Biochemist: The target is a maize RNA-polymerase-subunit kinase, or possibly one domain of it: MSSNLYLVFEYMEHDLAGLAATPGLKFSEPQVKCYMQQLLSGLDHCHNRGVLHRDIKGANLLLDNNGILKIADFGLATFFNPKQKQHLTSRVVTLWYRPPELLLGATNYGAAVDLWSVDCILAELLSGKPIMPGRTEVEQLHKFFKLCSSPSEEF

The starting binder is a nanobody: QVQLVESGGGLVQAGGSLRLSCAASGATSLLNAMTWFRQAPGKEREFVAAVNLENGKLTYLPSVKGRFTISRDNAKNTVYLQMSSLKPEDTAVYYCGGLVYGVSRSRLFFLYWGQGTQVTVSS

Backbone model:
């Protein structure tokens, strides 16, 4: 018997960040809605099983040619229990998609951290550019607070 | 509701020091962080410093790091901003802020503001 080992990798044609950056490509409103519904459904599945992803961004959202979206890269994922005080690291989530509680060093957090990243992705898909492209944690906080100084409905 | 009242502003010479206070009242147990902002004439409001009320982590604007120190007194629900080595460019109205966020699936953030206290640094 051969001792050779071959690894078979699942291939997804695209990721959402790469596809969104394609010159001339624009997502229709129905496409954006479809992608967001799949993303939220996948996250709901994770969160109901006590799993936080903690790195939701376009590069970790894989798409096939049939419009099926899958969440990838669970390397920062962790378990959480929303009914108990947690002691989790705040140094997670890619900066542009990181919620203010993590920027301020929270160690007791939950599913809202993934949902914040989803909101950032939705805004990015609709506008064509990142909503808060900070270069440092303090700059990211500044961009968040600048957004909050708009009319109260935008909170 | 949370109410925030700043005090301690005034006129000071360059190189001098000043301590600002922010007293929080009302539903203060909801607060997750307290912050300082400033707004110079004709400029947008700028983040200065924050303290995480859960674990005491401090965050500073780079241009004030080493000169300003944020601290708190939990017994009085009060946060301080000790300012030293003041420069004319530190002249602004300084605002205290209070941030509320939860561990639930809610994505609601509430930012409460004080009325501000004037700091003027003369050359």
């Amino acid at each position: 018997m051969s001792s050779n080992l071959y690894l078979v990798f699942e291939y997804m044609e695209h990721d959402l960040a790469g596809l969104a950056a394609t010159p001339g490509l624009k997502f229709s409103e129905p496409q954006v809605k479809c992608y967001m519904q799949q993303l939220l459904s996948g996250l709901d599945h994770c969160h109901n099983r006590g799993v936080l992803h903690r790195d939701i961004k376009g590069a970790n959202l894989l798409l096939d040619n049939n419009g099926i979206l899958k969440i990838a890269d669970f390397g920062l994922a962790t378990f959480f229990n929303p009914k108990q005080k947690q002691h989790l690291t705040s140094r997670v989530v890619t900066l542009w998609y990181r919620p203010p509680e993590l920027l301020l060093g929270a160690t007791n957090y939950g599913a809202a951290v993934d949902l914040w990243s989803v909101d950032c992705i939705l805004a990015e898909l609709l506008s064509g550019k990142p909503i808060m492209p900070g270069r440092t944690e303090v700059e990211q906080l500044h961009k968040f607070f600048k957004l909050c100084s708009s009319p109260s409905e935008e909170f | 509701q949370v109410q925030l009242v700043e005090s301690g502003g005034g006129l000071v010479q360059a190189g001098g020091s000043l301590r600002l206070s922010c007293a929080a009242s009302g539903a203060t147990s909801l607060l997750n962080a307290m912050t300082w902002f400033r707004q110079a004439p004709g400029k947008e409001r700028e983040f200065v410093a924050a303290v995480n009320l859960e674990n005491g982590k401090l965050t500073y604007l780079p241009s004030v790091k080493g000169r300003f120190t944020i601290s708190r007194d939990n017994a009085k629900n009060t946060v301080y901003l000790q300012m030293s080595s003041l420069k004319p460019e530190d002249t602004a109205v300084y605002y205290c802020g209070g941030l509320v966020y939860g561990v639930s699936r809610s994505r609601l953030f509430f930012l409460y503001w004080g009325q501000g206290t004037q700091v003027t640094v003369s050359s």

Numbering is sequential along each chain, not by an antibody scheme. How does it sit?

Structural biologist: Every structure and binding outcome here is a prediction, with no measured affinity behind it. CDR3 lies across a largely helical surface, covering the target's Pro100, Glu101, Trp116 and Phe144 and forming a salt bridge with its Asp119. Two CDR2 asparagines hydrogen-bond to the backbone of target Leu104 and Gly105. Framework phenylalanines cover target Val138, Leu141 and Phe145.

Biochemist: What does F109Y do? The binder's Phe109, in CDR3, rests against target Pro100, Glu101, Trp116 and Phe144.

Structural biologist: Computed binding goes up, and this mutant becomes the template for further swaps. Tyrosine keeps all four contacts and adds a hydrogen bond to Glu101. Its ring probably suits the hydrophobic residues while its hydroxyl satisfies the acidic neighbour.

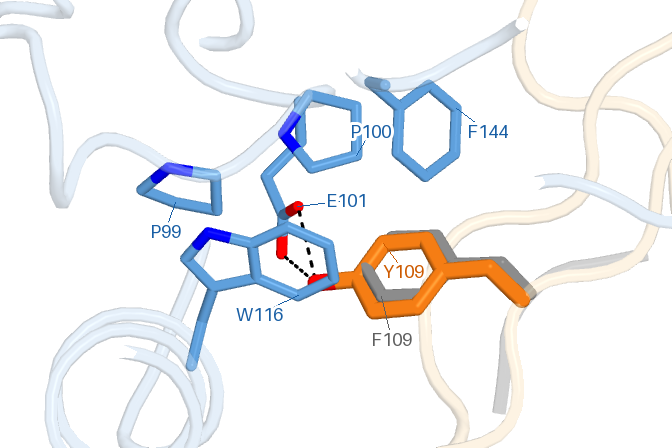
F109Y, with the old side chain gray, the new one orange, and target residues including Pro100, Glu101, Trp116 and Phe144 blue. Here and below, any dashes link polar atoms that lie close in one sampled model; the text counts only contacts that most of the models share.

Biochemist: And F110P? The binder's Phe110 is next door, with no steady target contact.

Structural biologist: It is predicted to bind better, so it joins the template. Proline makes no steady contact either, but binder Leu99 now reaches target Pro100, and binder Trp113 meets target Phe145 as binder Phe47 leaves it. Proline restricts the backbone, so it may help by shaping CDR3.

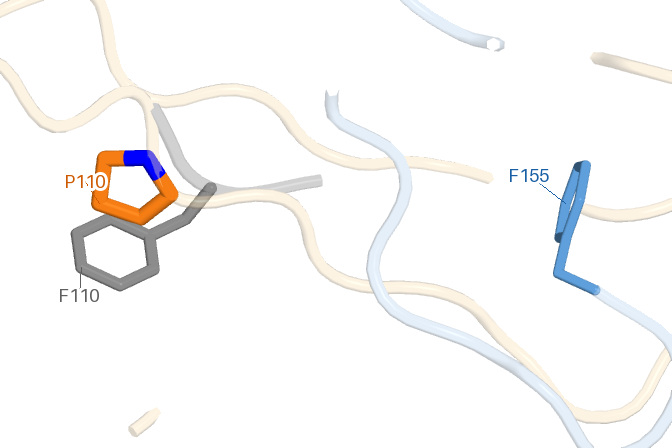
F110P, shown with target Phe155.

Biochemist: What about L99R/R107K, both in CDR3? Leu99 lies against target Pro100 and Phe144, and Arg107 makes the salt bridge to target Asp119.

Structural biologist: Computed binding drops sharply, and no reliable pose emerges. Arginine may put a charge into a hydrophobic patch, and lysine may hold Asp119 less well, but I can't separate their effects.

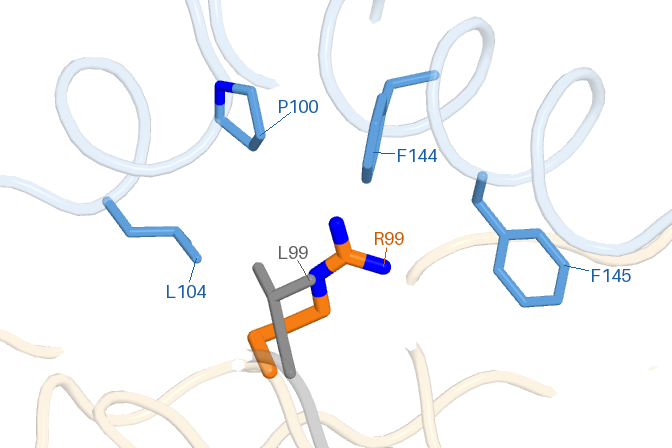
L99R, shown with target Pro100, Leu104, Phe144 and Phe145.

Biochemist: Take A33W/Y101N. Ala33 in CDR1 grazes target Leu104, and Tyr101 in CDR3 leans on target Glu101 and Ala106.

Structural biologist: This mutant is predicted to bind far worse, and its placement is too uncertain to read contacts from. Tryptophan could be too large at 33, or asparagine could leave too little packing surface at 101, or both.

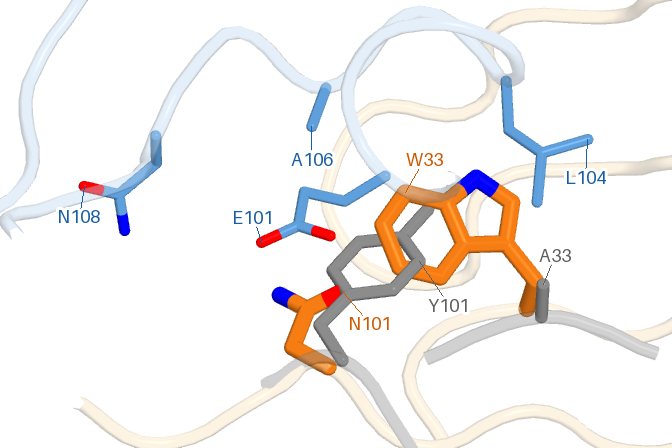
A33W/Y101N, shown with target Glu101, Leu104, Ala106 and Asn108.

Biochemist: What about Y101W/V103T? That is the same tyrosine, plus CDR3's Val103, which only brushes target Ala112 in the template.

Structural biologist: Up goes computed binding, and both swaps are carried forward. Trp101 keeps the tyrosine's contacts and adds target Leu104, while Thr103 still just brushes Ala112. Binder Glu54 gains a hydrogen bond to target Asn108, though binder Leu99 loses Pro100. The broader ring is a plausible cause, but neither swap appears alone.

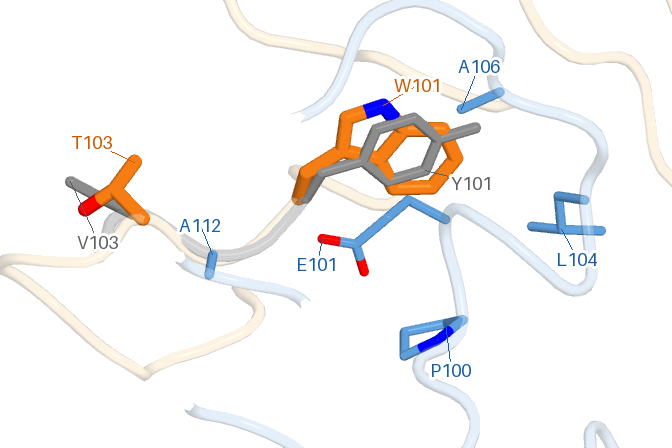
Y101W/V103T, shown with target Pro100, Glu101, Leu104, Ala106 and Ala112.

Biochemist: Then E54D, which shortens the CDR2 glutamate now bonded to target Asn108?

Structural biologist: Predicted binding is about the same, so the template stands. Aspartate makes no steady contact, presumably for lack of reach, which suggests that hydrogen bond contributes little.

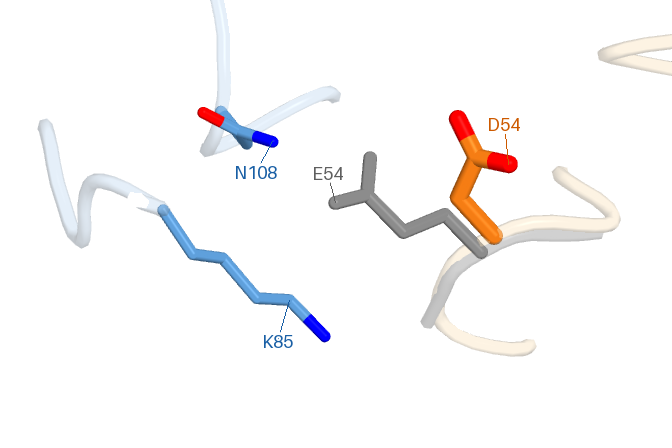
E54D, shown with target Lys85 and Asn108.

Biochemist: How does G102S/Y109S fare? In CDR3, Gly102 lightly touches target Glu101 and Ala112, while Tyr109 has its packing and its hydrogen bond.

Structural biologist: Computed binding goes down a long way. The pose shifts, Ser102 makes only glancing contacts, and Ser109 retains just a faint touch on Glu101. New framework contacts evidently don't compensate. Losing the ring is the likely problem, though replacing a flexible glycine could also contribute.

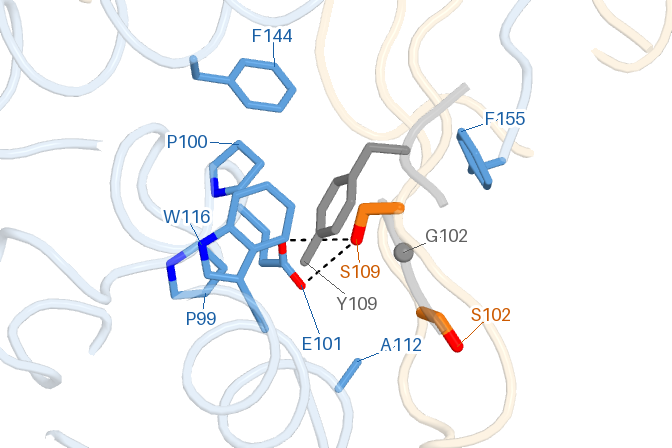
G102S/Y109S, shown with target residues including Pro100, Glu101, Ala112, Trp116 and Phe144.

Biochemist: And A50M? Ala50 in CDR2 is only just in contact with target Leu104.

Structural biologist: The mutant is predicted to bind much worse. Methionine does pack against Leu104, while binder Glu54 loses its bond to target Asn108. Those contacts don't explain so large a fall; perhaps the longer side chain crowds its surroundings.

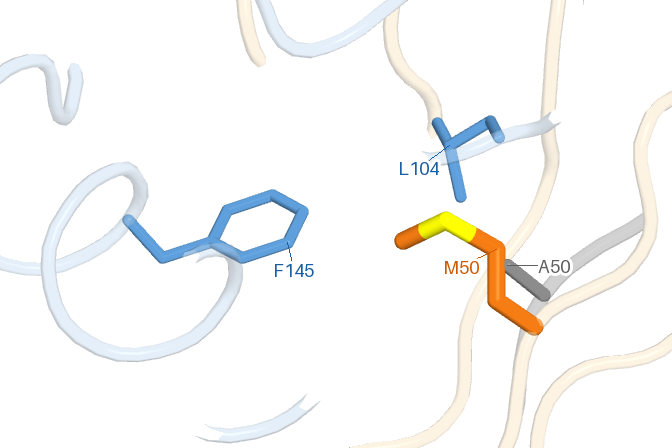
A50M, shown with target Leu104 and Phe145.

Biochemist: What happens with L111Y? Leu111, late in CDR3, sits against target Phe145.

Structural biologist: Computed binding hardly moves, and leucine stays. Tyrosine keeps Phe145 and reaches target Cys148. Binder Leu99 picks up Phe145 while binder Trp113 loses it, so the packing seems merely redistributed.

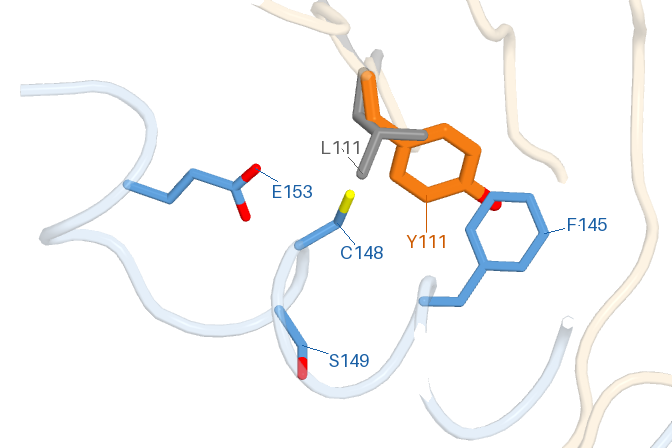
L111Y, shown with target Phe145, Cys148, Ser149 and Glu153.

Biochemist: And K57R? In the template, Lys57 of CDR2 skims target Leu104 and Gly105.

Structural biologist: There is no real change in predicted binding, and the swap isn't kept. Arginine skims the same residues plus target Ser90. Neither side chain engages firmly, which may be why they are interchangeable.

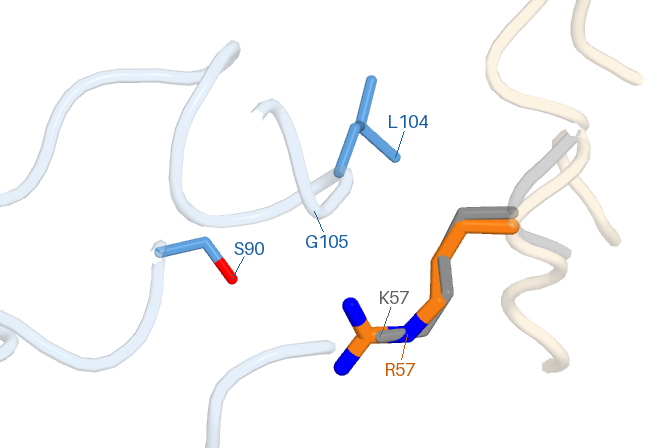
K57R, shown with target Ser90, Leu104 and Gly105.

Biochemist: What of Y109M? The binder's tyrosine packs among target Pro100, Glu101, Trp116 and Phe144, hydrogen-bonding to the glutamate.

Structural biologist: Computed binding falls steeply. Methionine keeps the hydrophobic partners but loses Glu101 altogether, and binder Trp113 comes off target Phe145. Phenylalanine, tyrosine and methionine together suggest that hydrophobicity alone is insufficient: the site seems to favor a flat ring, ideally with a hydroxyl.

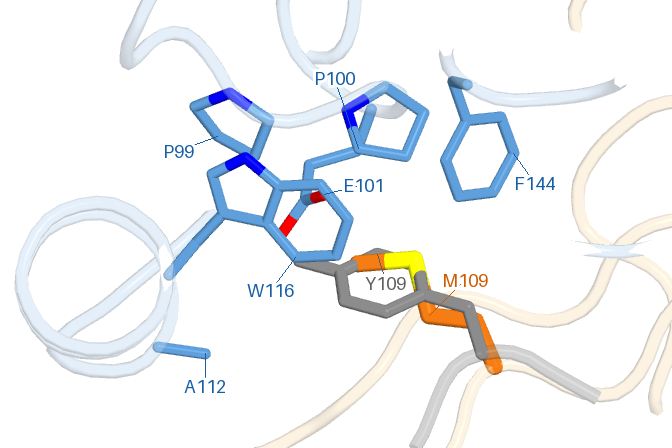
Y109M, shown with target residues including Pro100, Glu101, Trp116 and Phe144.

Biochemist: How about N55Q? Asn55 in CDR2 hydrogen-bonds to the backbone of target Gly105.

Structural biologist: It is predicted to bind about equally well, leaving the template as it is. Glutamine loses that bond, but binder Lys57 bonds to the backbone of target Leu103, and binder Glu54 trades target Asn108 for a salt bridge with Lys85. This polar edge appears able to rearrange and compensate.

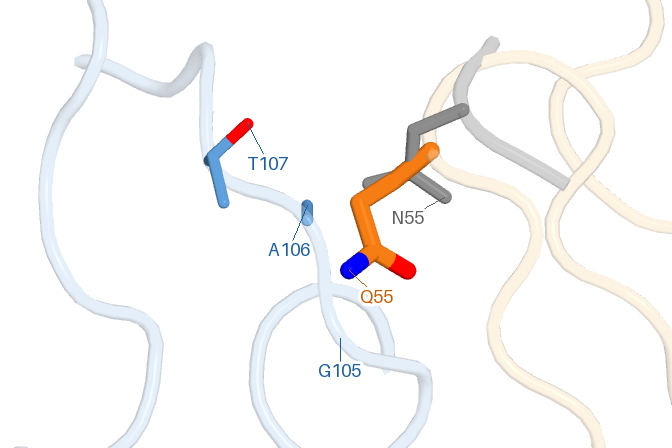
N55Q, shown with target Gly105, Ala106 and Thr107.

Biochemist: And L111F, again replacing the binder leucine that rests on target Phe145?

Structural biologist: Computed binding holds level, so this isn't adopted. Like tyrosine, phenylalanine contacts Phe145 and Cys148, with the same exchange between binder Leu99 and Trp113. All three side chains apparently cover Phe145 adequately.

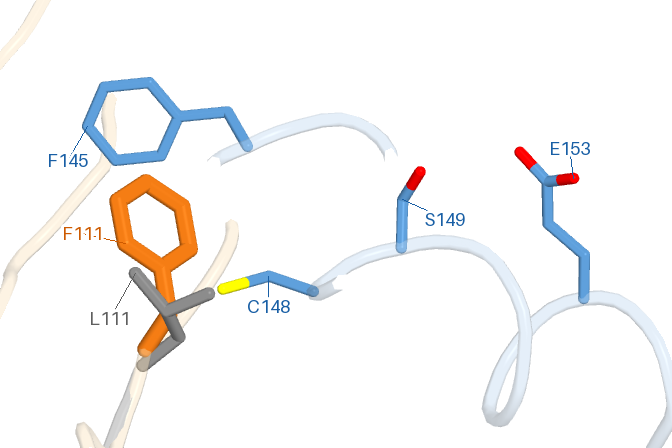
L111F, shown with target Phe145, Cys148, Ser149 and Glu153.

Biochemist: What does T59Y do? Thr59 in CDR2 makes slight contact with target Leu103, Leu104 and Leu141.

Structural biologist: It is predicted to bind worse. Tyrosine packs against Leu104 and hydrogen-bonds to the backbone there and at Gly105, but binder Glu54 and Trp113 lose their partners. Those losses also occur in neutral mutants, so the contacts leave this unexplained. The added bulk may disturb the fit.

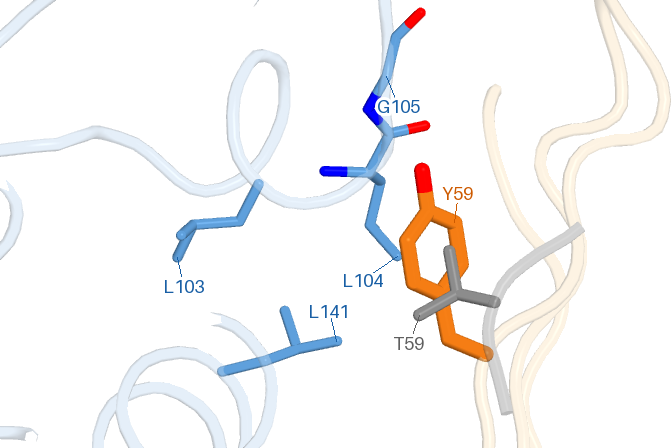
T59Y, shown with target Leu103, Leu104, Gly105 and Leu141.

Biochemist: And L99G? The template's Leu99, in CDR3, lies against target Phe144.

Structural biologist: Down goes computed binding, by a lot. Glycine has no steady target contact, probably leaving a gap and loosening the loop. Together with the earlier mutant containing L99R, that suggests a need for hydrophobic bulk here.

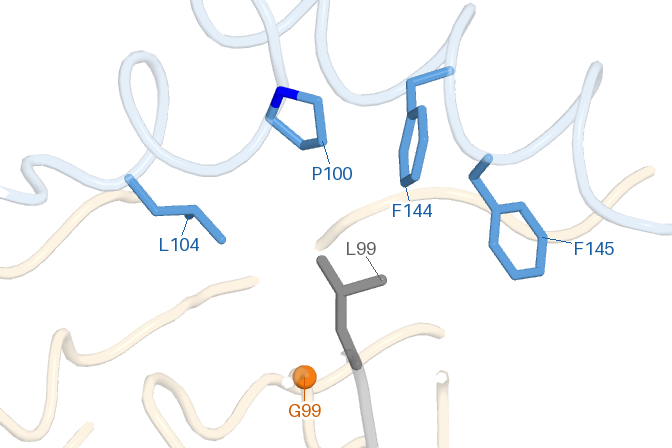
L99G, shown with target Pro100, Leu104, Phe144 and Phe145.

Biochemist: Which design is best overall?

Structural biologist: The template carrying Y101W/V103T/F109Y/F110P, which has a confidently modelled interface and is predicted to bind far better than the start.

Its sequence is: QVQLVESGGGLVQAGGSLRLSCAASGATSLLNAMTWFRQAPGKEREFVAAVNLENGKLTYLPSVKGRFTISRDNAKNTVYLQMSSLKPEDTAVYYCGGLVWGTSRSRLYPLYWGQGTQVTVSS

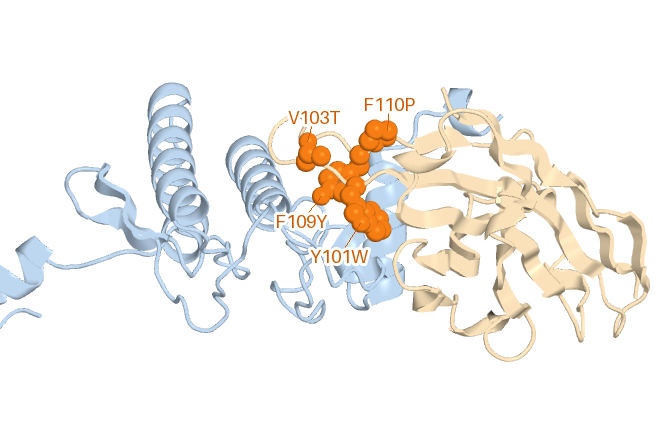
The final complex, with the target pale blue, the binder pale orange, and side chains that differ from the start as orange spheres.

Biochemist: So what does this target want from a binder?

Structural biologist: The predictions favor a CDR3 anchored by hydrophobic and aromatic side chains. Binder position 109 prefers tyrosine, packed against target Pro100, Trp116 and Phe144 and bonded to Glu101. Leucine at 99 covers target Phe144, and proline at 110 seems to support the loop. Tryptophan at 101, favored together with threonine at 103, spans target Glu101, Leu104 and Ala106.

Around that core, binder Arg107 pairs with target Asp119 and framework aromatics cover Val138, Leu141 and Phe145, though none of those binder residues is varied alone. Position 111 accepts leucine or an aromatic ring, and 54, 55 and 57 tolerate conservative polar swaps.

The predictions argue against losing the ring at 109, stripping the side chain from 99, or adding bulk at 50 or 59 beside target Leu104, where extra contacts come with weaker computed binding.